# Reshaping a minibinder against a bacterial PadR regulator

The target, a PadR family transcriptional regulator from bacteria: MSSKPLVAAATKPLVLAILRRGENYGYQIIQKISEISGEELSWSEPMLYPFLQRLEKDGLIRSRWKIADNKRLRRYYRLTELGLAELENERLQWFKVQAYFKALLEEARRPIATER

The starting minibinder, 73 residues long: QPEEEEEIADLEGYRIRVREGPGDTALVEVEDPQGRIRTYIVPFWSYDRAQNREEKEPSLEEFIEDLRRAARQ

A model of the two together, with the target as the first chain:
């Protein structure tokens, strides 16, 4: 079962990573994170939309109104160049932590020396 | 700030133009086949949409049907 603090810390890079794959509207983002997480993550509109507004204010994403395939008006979000750079920085930090963890686990797998 | 990109659709002889409205709204301009233009301000964002979000957002067909209904009285 995943830790809530760890998952909450991943919200920004997960949103940016979803948007790197293409433009999405809010409900679509909620659906994609639920699918990828095997329904362990359940974002709500009250949680997500203020977060998206903050990312847009920071210049990491941009939104516009579009007509979706079902003829509904949706507000689509896309990454900006700054958002893409921020995603790459987040990936690098994640990769560093993973590398530290992997090194420690491989060290732990060494045979324990026995007395002679 | 320059006007944002307009989203344009042609549905059943109506021309629909959508652009950024005040706050979280969309400005929807609907031109009927006779060239008459009506403008709507459509709110799309609400915390009250938490239950069934797909069906809370308006469809363009709903706007056209409302226009036809109004024209028939």
């Amino acid at each position: 079962m995943s830790s809530k603090p760890l998952v909450a810390a991943a919200t920004k890079p997960l949103v940016l990573a979803i948007l790197r794959r293409g433009e999405n509207y809010g409900y679509q983002i909620i659906q994609k994170i639920s699918e990828i997480s095997g329904e362990e993550l359940s974002w709500s509109e009250p949680m997500l939309y203020p977060f998206l507004q903050r990312l847009e204010k920071d210049g990491l994403i941009r939104s516009r109104w579009k007509i979706a395939d079902n003829k509904r008006l949706r507000r689509y979000y896309r990454l900006t160049e700054l958002g893409l750079a921020e995603l790459e920085n987040e990936r690098l930090q994640w990769f560093k932590v993973q590398a530290y963890f992997k090194a420690l686990l491989e060290e732990a797998r060494r045979p324990i020396a026995t007395e002679r | 700030q320059p006007e944002e990109e307009e989203e344009i659709a042609d549905l059943e002889g109506y021309r629909i133009r959508v652009r950024e409205g005040p706050g979280d709204t969309a400005l929807v301009e609907v031109e009927d086949p006779q060239g008459r233009i009506r403008t709507y301000i459509v709110p799309f964002w609400s915390y009250d949409r938490a239950q069934n979000r797909e069906e809370k957002e308006p469809s363009l067909e709903e706007f056209i049907e409302d226009l036809r209904r109004a024209a028939r009285q």

The site centers on the target's strands, from Ser63 to Tyr77, with helical residues such as Glu45, Pro46 and Tyr49 nearby. The binder meets it with its own strands, a long loop and the start of its helix.

Every structure and change in binding here is computed, not measured. Each mutant is built on the current lead, the best design so far, and compared with it. Its replacements carry forward only if it takes over that role.

## Strand 2 and the long loop

What does E20V do in the binder's second strand?

Result: The mutant is expected to be a weaker binder. Glu20 hydrogen-bonds to target Trp65 and forms a salt bridge with target Arg75. Valine's side chain can do neither, which may be why no reliable binding mode emerges.

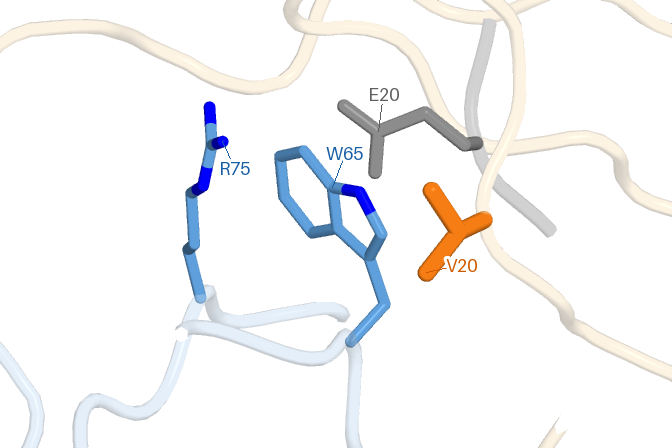
E20V beside target Trp65 and Arg75, with the old side chain gray, the new one orange and target residues blue. Each close-up shows one of several predicted models, with close polar atoms joined by dashes; the text goes by what most predictions agree on, which may be fewer bonds.

How does R49L fare in the long loop?

Result: It is predicted to destabilize the complex. Binder Arg49 only grazes target Glu45, yet the leucine mutant cannot be placed with confidence. Losing a positive charge near that acid may matter, but so faint a contact explains little.

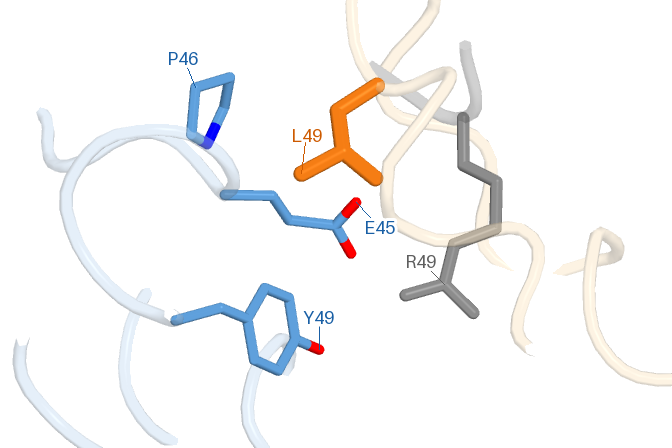
R49L overlaid on the earlier pose, with target Glu45, Pro46 and Tyr49.

What about E20W in strand 2 with R53V in the loop?

Result: The pair is expected to reduce affinity, and its placement is uncertain. Binder Arg53 has no lasting contact to lose. Tryptophan, like valine, removes the charge facing target Arg75, a plausible cause, though the two replacements are not separated.

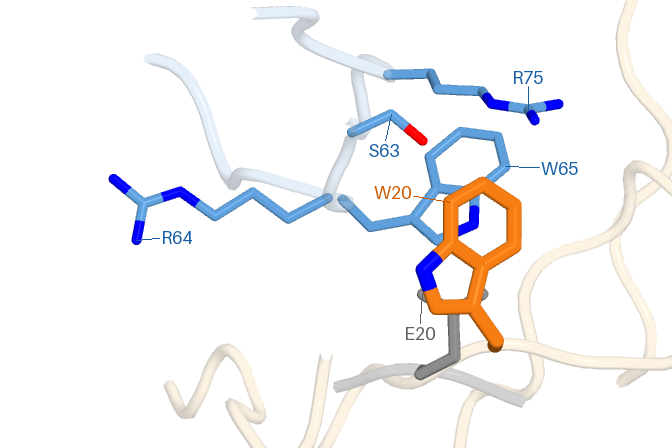
E20W with target Ser63, Arg64, Trp65 and Arg75.

## Strand 3, the helix and the flanking loops

What happens with T25S in strand 3 and L60I at the start of the helix?

Result: This mutant is expected to be a stronger binder and becomes the current lead. Ser25 keeps the backbone hydrogen bond to target Trp65. Ile60 keeps its packing on target Ile67 and its backbone bond to target Lys71, but leaves target Leu73. Binder Asp24 gains a salt bridge and a backbone bond to target Arg75. That may be the benefit, though neither replacement can claim it alone.

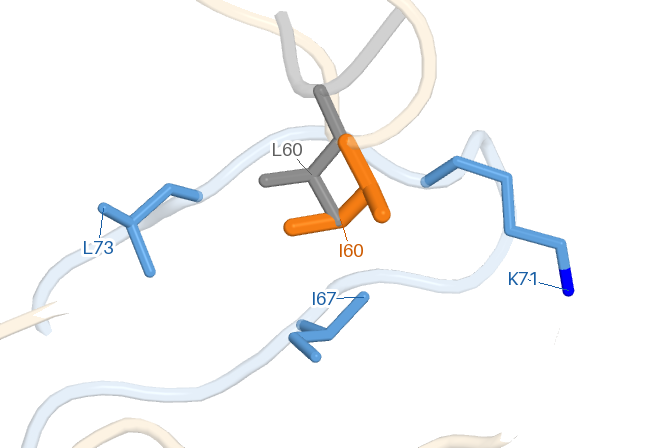
L60I with target Ile67, Lys71 and Leu73.

How does the long loop take F44A and E54R?

Result: Predicted affinity stays about level. Phe44 lies against target Tyr49, Trp65 and Arg75, whereas alanine just brushes Trp65. Arg54 gives up the glutamate's hydrogen bonds to target Tyr25, Arg72 and Arg74. The contacts do not explain why these losses cost so little.

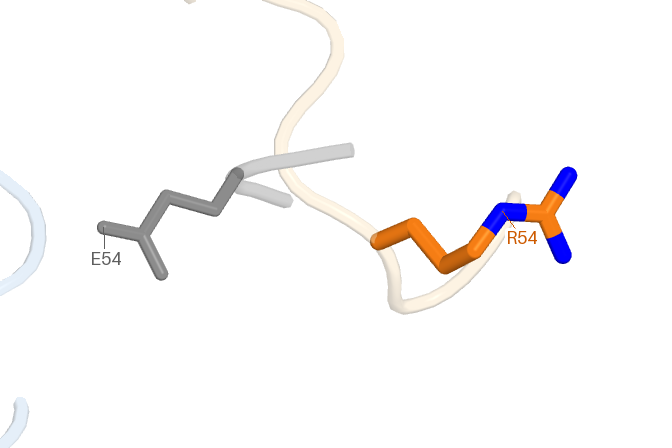
E54R, with the old binder overlaid on the new pose.

What follows from E5M near the N-terminus and E20Y in strand 2?

Result: A weaker binder is expected, with no dependable pose. Both replacements remove salt bridges, from Glu5 to target Arg64 and from Glu20 to target Arg75. Every mutant lacking Glu20 has now lost ground, suggesting that its charge matters.

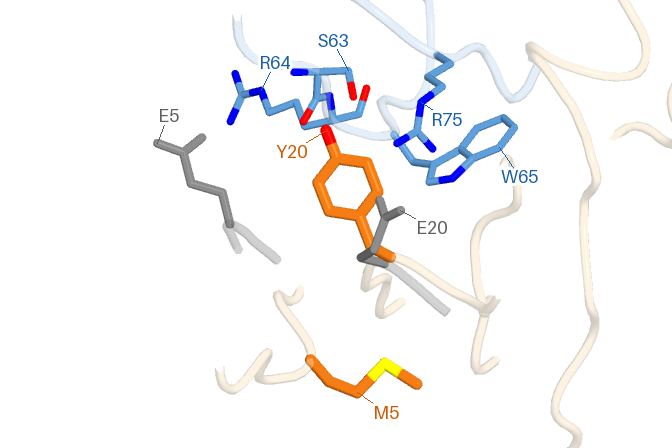
E20Y and E5M overlaid on the earlier pose, with target Ser63, Arg64, Trp65 and Arg75.

What do E7Q in strand 1 and F44E in the loop bring?

Result: Little change in affinity is expected. Gln7 rests on target Lys66 and Ile67 as glutamate does. Glu44 keeps only the contact with target Arg75, while binder Trp45 settles on target Pro46 and Tyr49, perhaps compensating. Binder Glu5 stops packing on target Arg64.

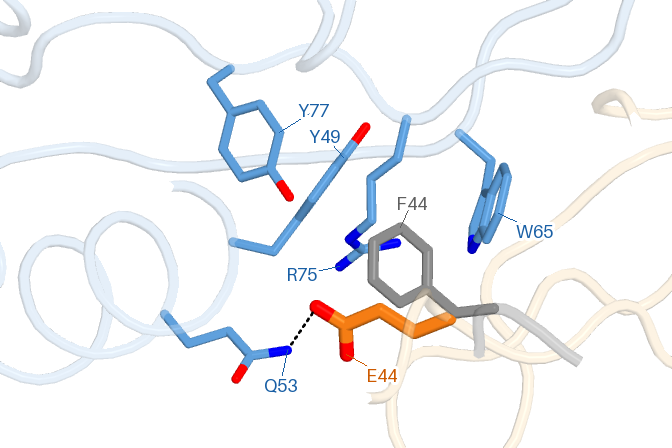
F44E with target Tyr49, Gln53, Trp65, Arg75 and Tyr77.

And E7H in strand 1 with S25F in strand 3?

Result: Together they are predicted to destabilize the complex. His7 makes only glancing contact with target Trp65 and Lys66, and Phe25 loses the backbone bond to Trp65. The binder shifts, and its Asp24 lets go of target Trp65 and Arg75 despite new loop contacts elsewhere. Either ring could be disturbing the fit.

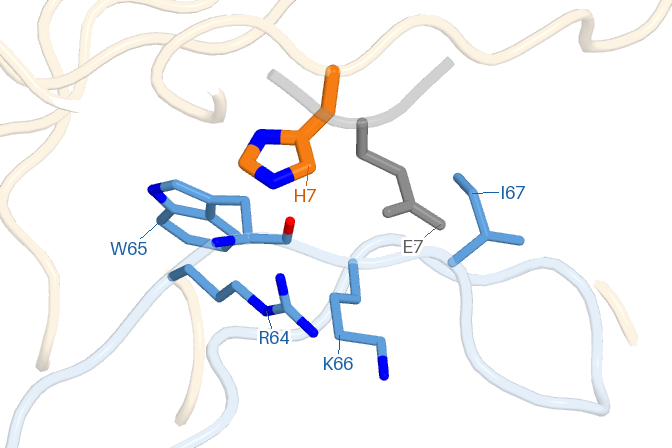
E7H with target Arg64, Trp65, Lys66 and Ile67.

What comes of the adjacent loop replacements F44A and W45P?

Result: They are expected to enhance affinity, and this mutant is the new current lead. The pose shifts, and Pro45 takes over the patch of target Tyr49, Trp65 and Arg75 from Phe44, where Trp45 has no steady contact. Binder Ile60 also packs on target Lys71. Proline's compact, rigid ring may suit the aromatic patch, with alanine making room, but it is never tested alone.

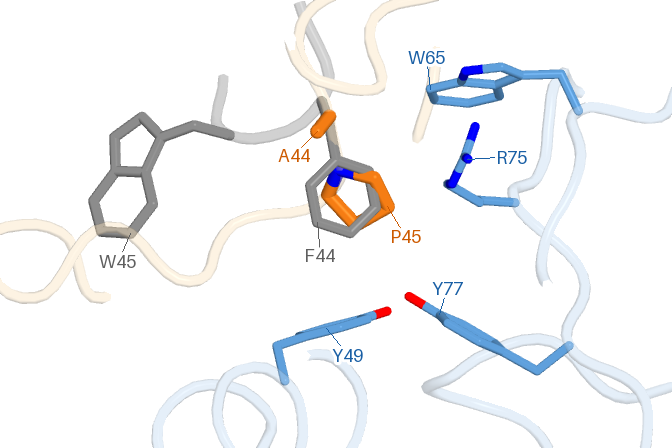
F44A and W45P with target Tyr49, Trp65, Arg75 and Tyr77.

## Around the target's Trp65 and Arg75

How do E5N near the N-terminus and D24E in strand 3 perform?

Result: The complex is predicted to be about as stable. Asn5 loses the salt bridge to target Arg64. Glu24 keeps the backbone bonds to target Trp65 and Arg75, but loses the Arg75 salt bridge and sits near the like charge of target Glu56. New bonds from binder Glu54 to target Tyr25 and Arg74 may offset this.

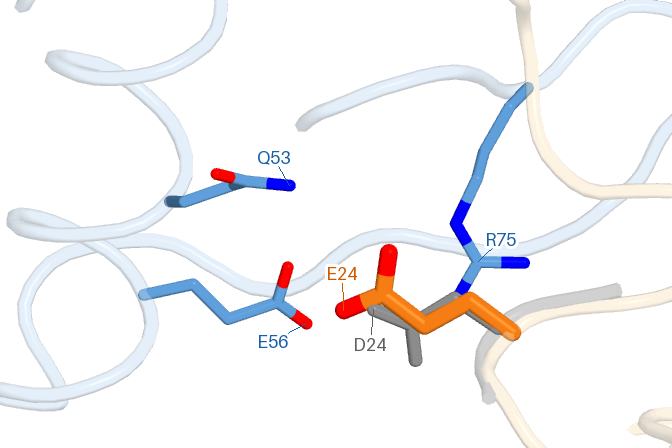
D24E with target Gln53, Glu56 and Arg75.

What if D24G removes that side chain altogether?

Result: No real change in affinity is expected. Glycine gives up the packing and salt bridge with target Arg75 but keeps the backbone bonds to it and to target Trp65. The main chain seems to do the useful work here.

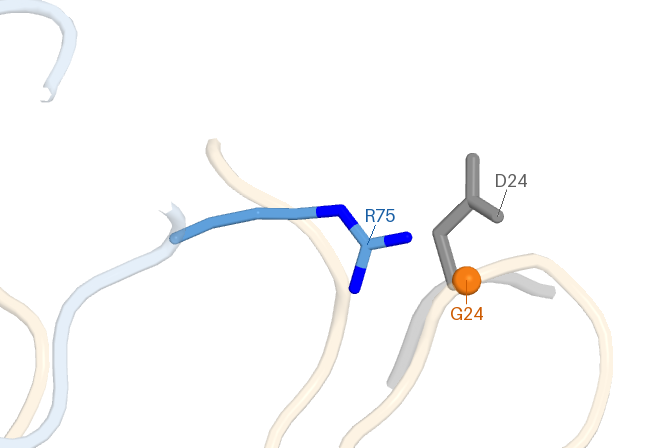
D24G with target Arg75.

What is the effect of E5A together with S25T, which restores strand 3's threonine?

Result: A comparable binder is expected. Ala5 drops the bridge to target Arg64, and Thr25 bonds to target Trp65 through its backbone, as serine does. Binder Asp24 loses its backbone bond to target Arg75, while binder Glu55 gains a bridge to target Arg72. Glu5 again looks dispensable.

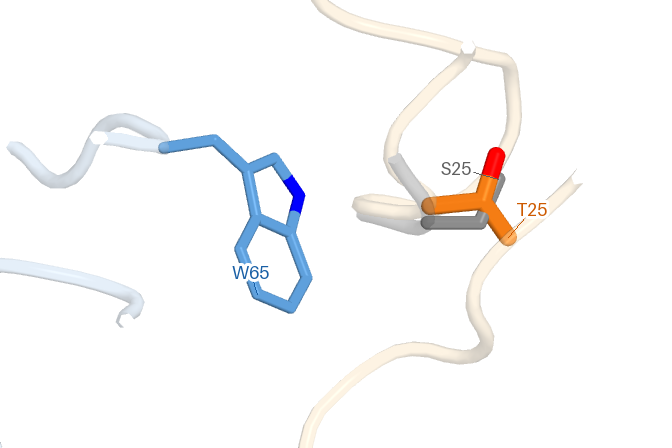
S25T with target Trp65.

How does strand 3 respond to A26M?

Result: It is predicted to destabilize the complex severely, leaving no credible pose. Ala26 packs its methyl group against target Trp65. The much longer methionine probably cannot fit without pushing the partners apart.

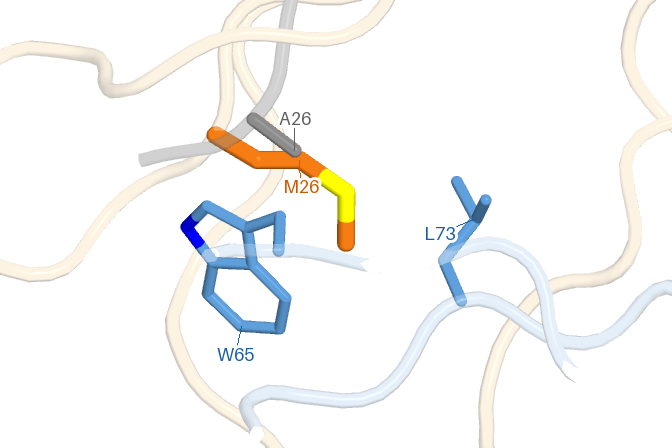
A26M with target Trp65 and Leu73.

## The rim of the interface

What does S46T change in the long loop?

Result: Predicted binding is essentially unchanged. Ser46 barely reaches target Tyr49, and threonine makes no lasting contact. Binder Glu54 picks up a salt bridge to target Arg74, without evident benefit.

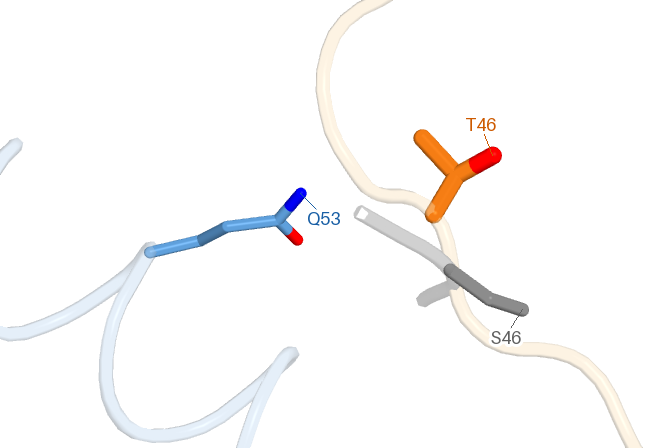
S46T with target Gln53.

What about E7R in strand 1 with S59A just before the helix?

Result: This combination is expected to reduce affinity. Ala59 still packs on target Arg72, but Arg7 leaves target Lys66 and Ile67, possibly repelled by the lysine. The binder shifts: its Glu6 pairs with Lys66, and its Pro45 comes away from target Tyr49 and Arg75.

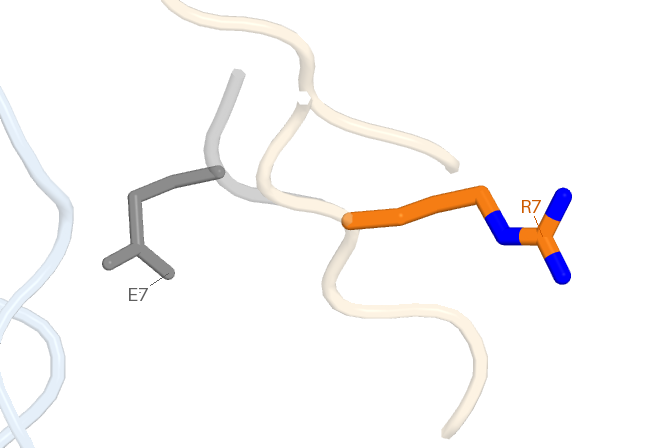
E7R, with the old binder overlaid on the new pose.

What happens when I60L returns leucine to the helix?

Result: Stability is predicted to hold steady. Both isomers pack on target Ile67 and Lys71 and bond to the Lys71 backbone, so the position of the branch seems unimportant.

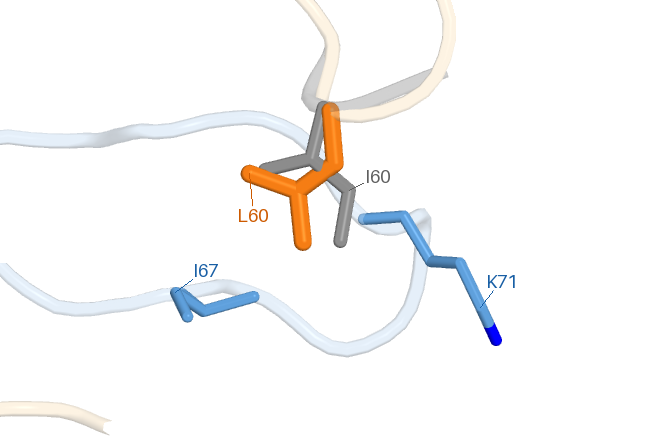
I60L with target Ile67 and Lys71.

How does K56H fare in the long loop?

Result: The mutant is expected to be a stronger binder and takes over as the current lead. Lys56 has no steady partner, while histidine packs on target Tyr49, plausibly because a flat ring suits that aromatic surface. Binder Arg53 now reaches target Tyr27 and Glu45, and binder Glu7 bonds to the backbone of target Ile67. Binder Ser59 leaves target Arg72.

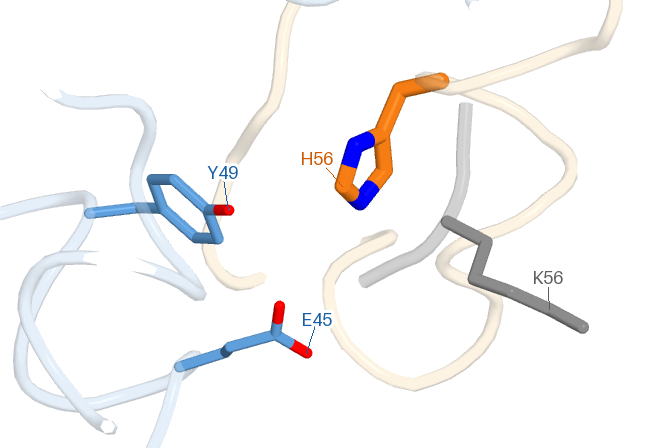
K56H, with the old binder overlaid on the new pose, beside target Glu45 and Tyr49.

And Y47A, earlier in the same loop?

Result: It is predicted to stabilize the complex, so it joins the current lead. Alanine touches target Pro46 and Pro50 just as tyrosine does, and binder Pro45 gains a backbone hydrogen bond to target Gln53. The smaller side chain may let the loop sit closer to the target's helix.

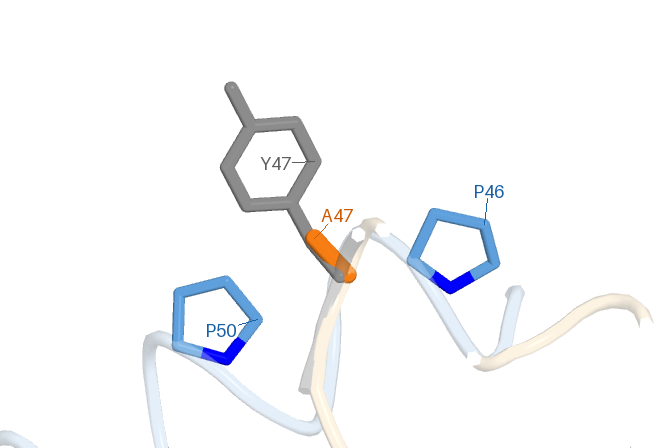
Y47A with target Pro46 and Pro50.

What do I8R in strand 1 and I60L in the helix do together?

Result: Affinity is expected to stay much the same. Ile8 has no regular contact, and Arg8 only skims target Ile67. Leu60 keeps Ile67 and the backbone bond to target Lys71, but no longer packs on that lysine. Small gains and losses elsewhere appear to cancel.

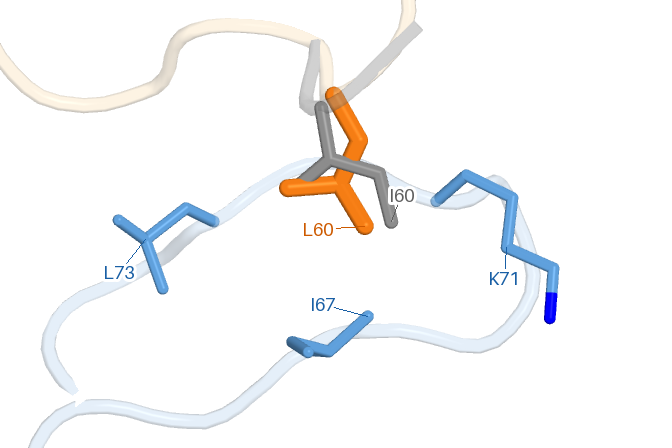
I60L with target Ile67, Lys71 and Leu73.

## The whole interface

The best design carries T25S, F44A, W45P, Y47A, K56H and L60I. It is expected to be a far stronger binder than the start, and its modelled interface is confident.

Its sequence: QPEEEEEIADLEGYRIRVREGPGDSALVEVEDPQGRIRTYIVPAPSADRAQNREEHEPSIEEFIEDLRRAARQ

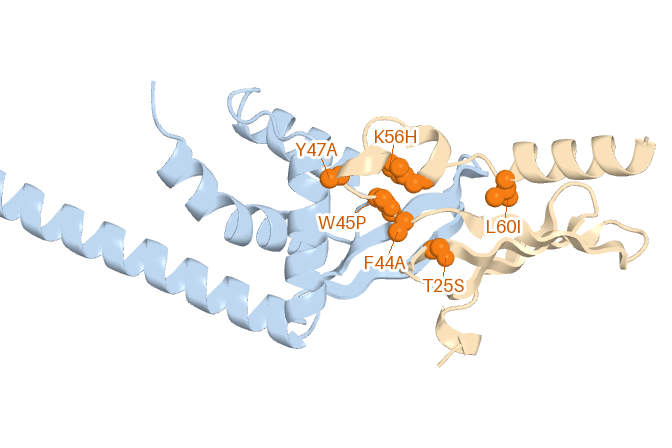
The final complex, with the target pale blue, the binder pale orange and side chains that differ from the start as orange spheres.

The predictions favor a close fit around target Trp65. That means alanine at binder position 26, serine or threonine at 25, and backbone hydrogen bonds from 24 and 25, with binder Val18 and Val42 packing alongside. They also favor glutamate at 20, facing target Arg75, and isoleucine or leucine at 60 against target Ile67. Position 7 does well with glutamate or glutamine beside target Lys66.

In the long loop, the models prefer compact side chains against the target's helix: proline at 45 with alanine at 44, alanine at 47, and histidine at 56 on target Tyr49. The side chains at 5 and 24 appear more forgiving.

The predictions argue against bulk at binder position 26, an uncharged residue at 20 and leucine in place of Arg49. Histidine or arginine at 7 and phenylalanine at 25 also look unfavorable, though each appears only alongside another replacement.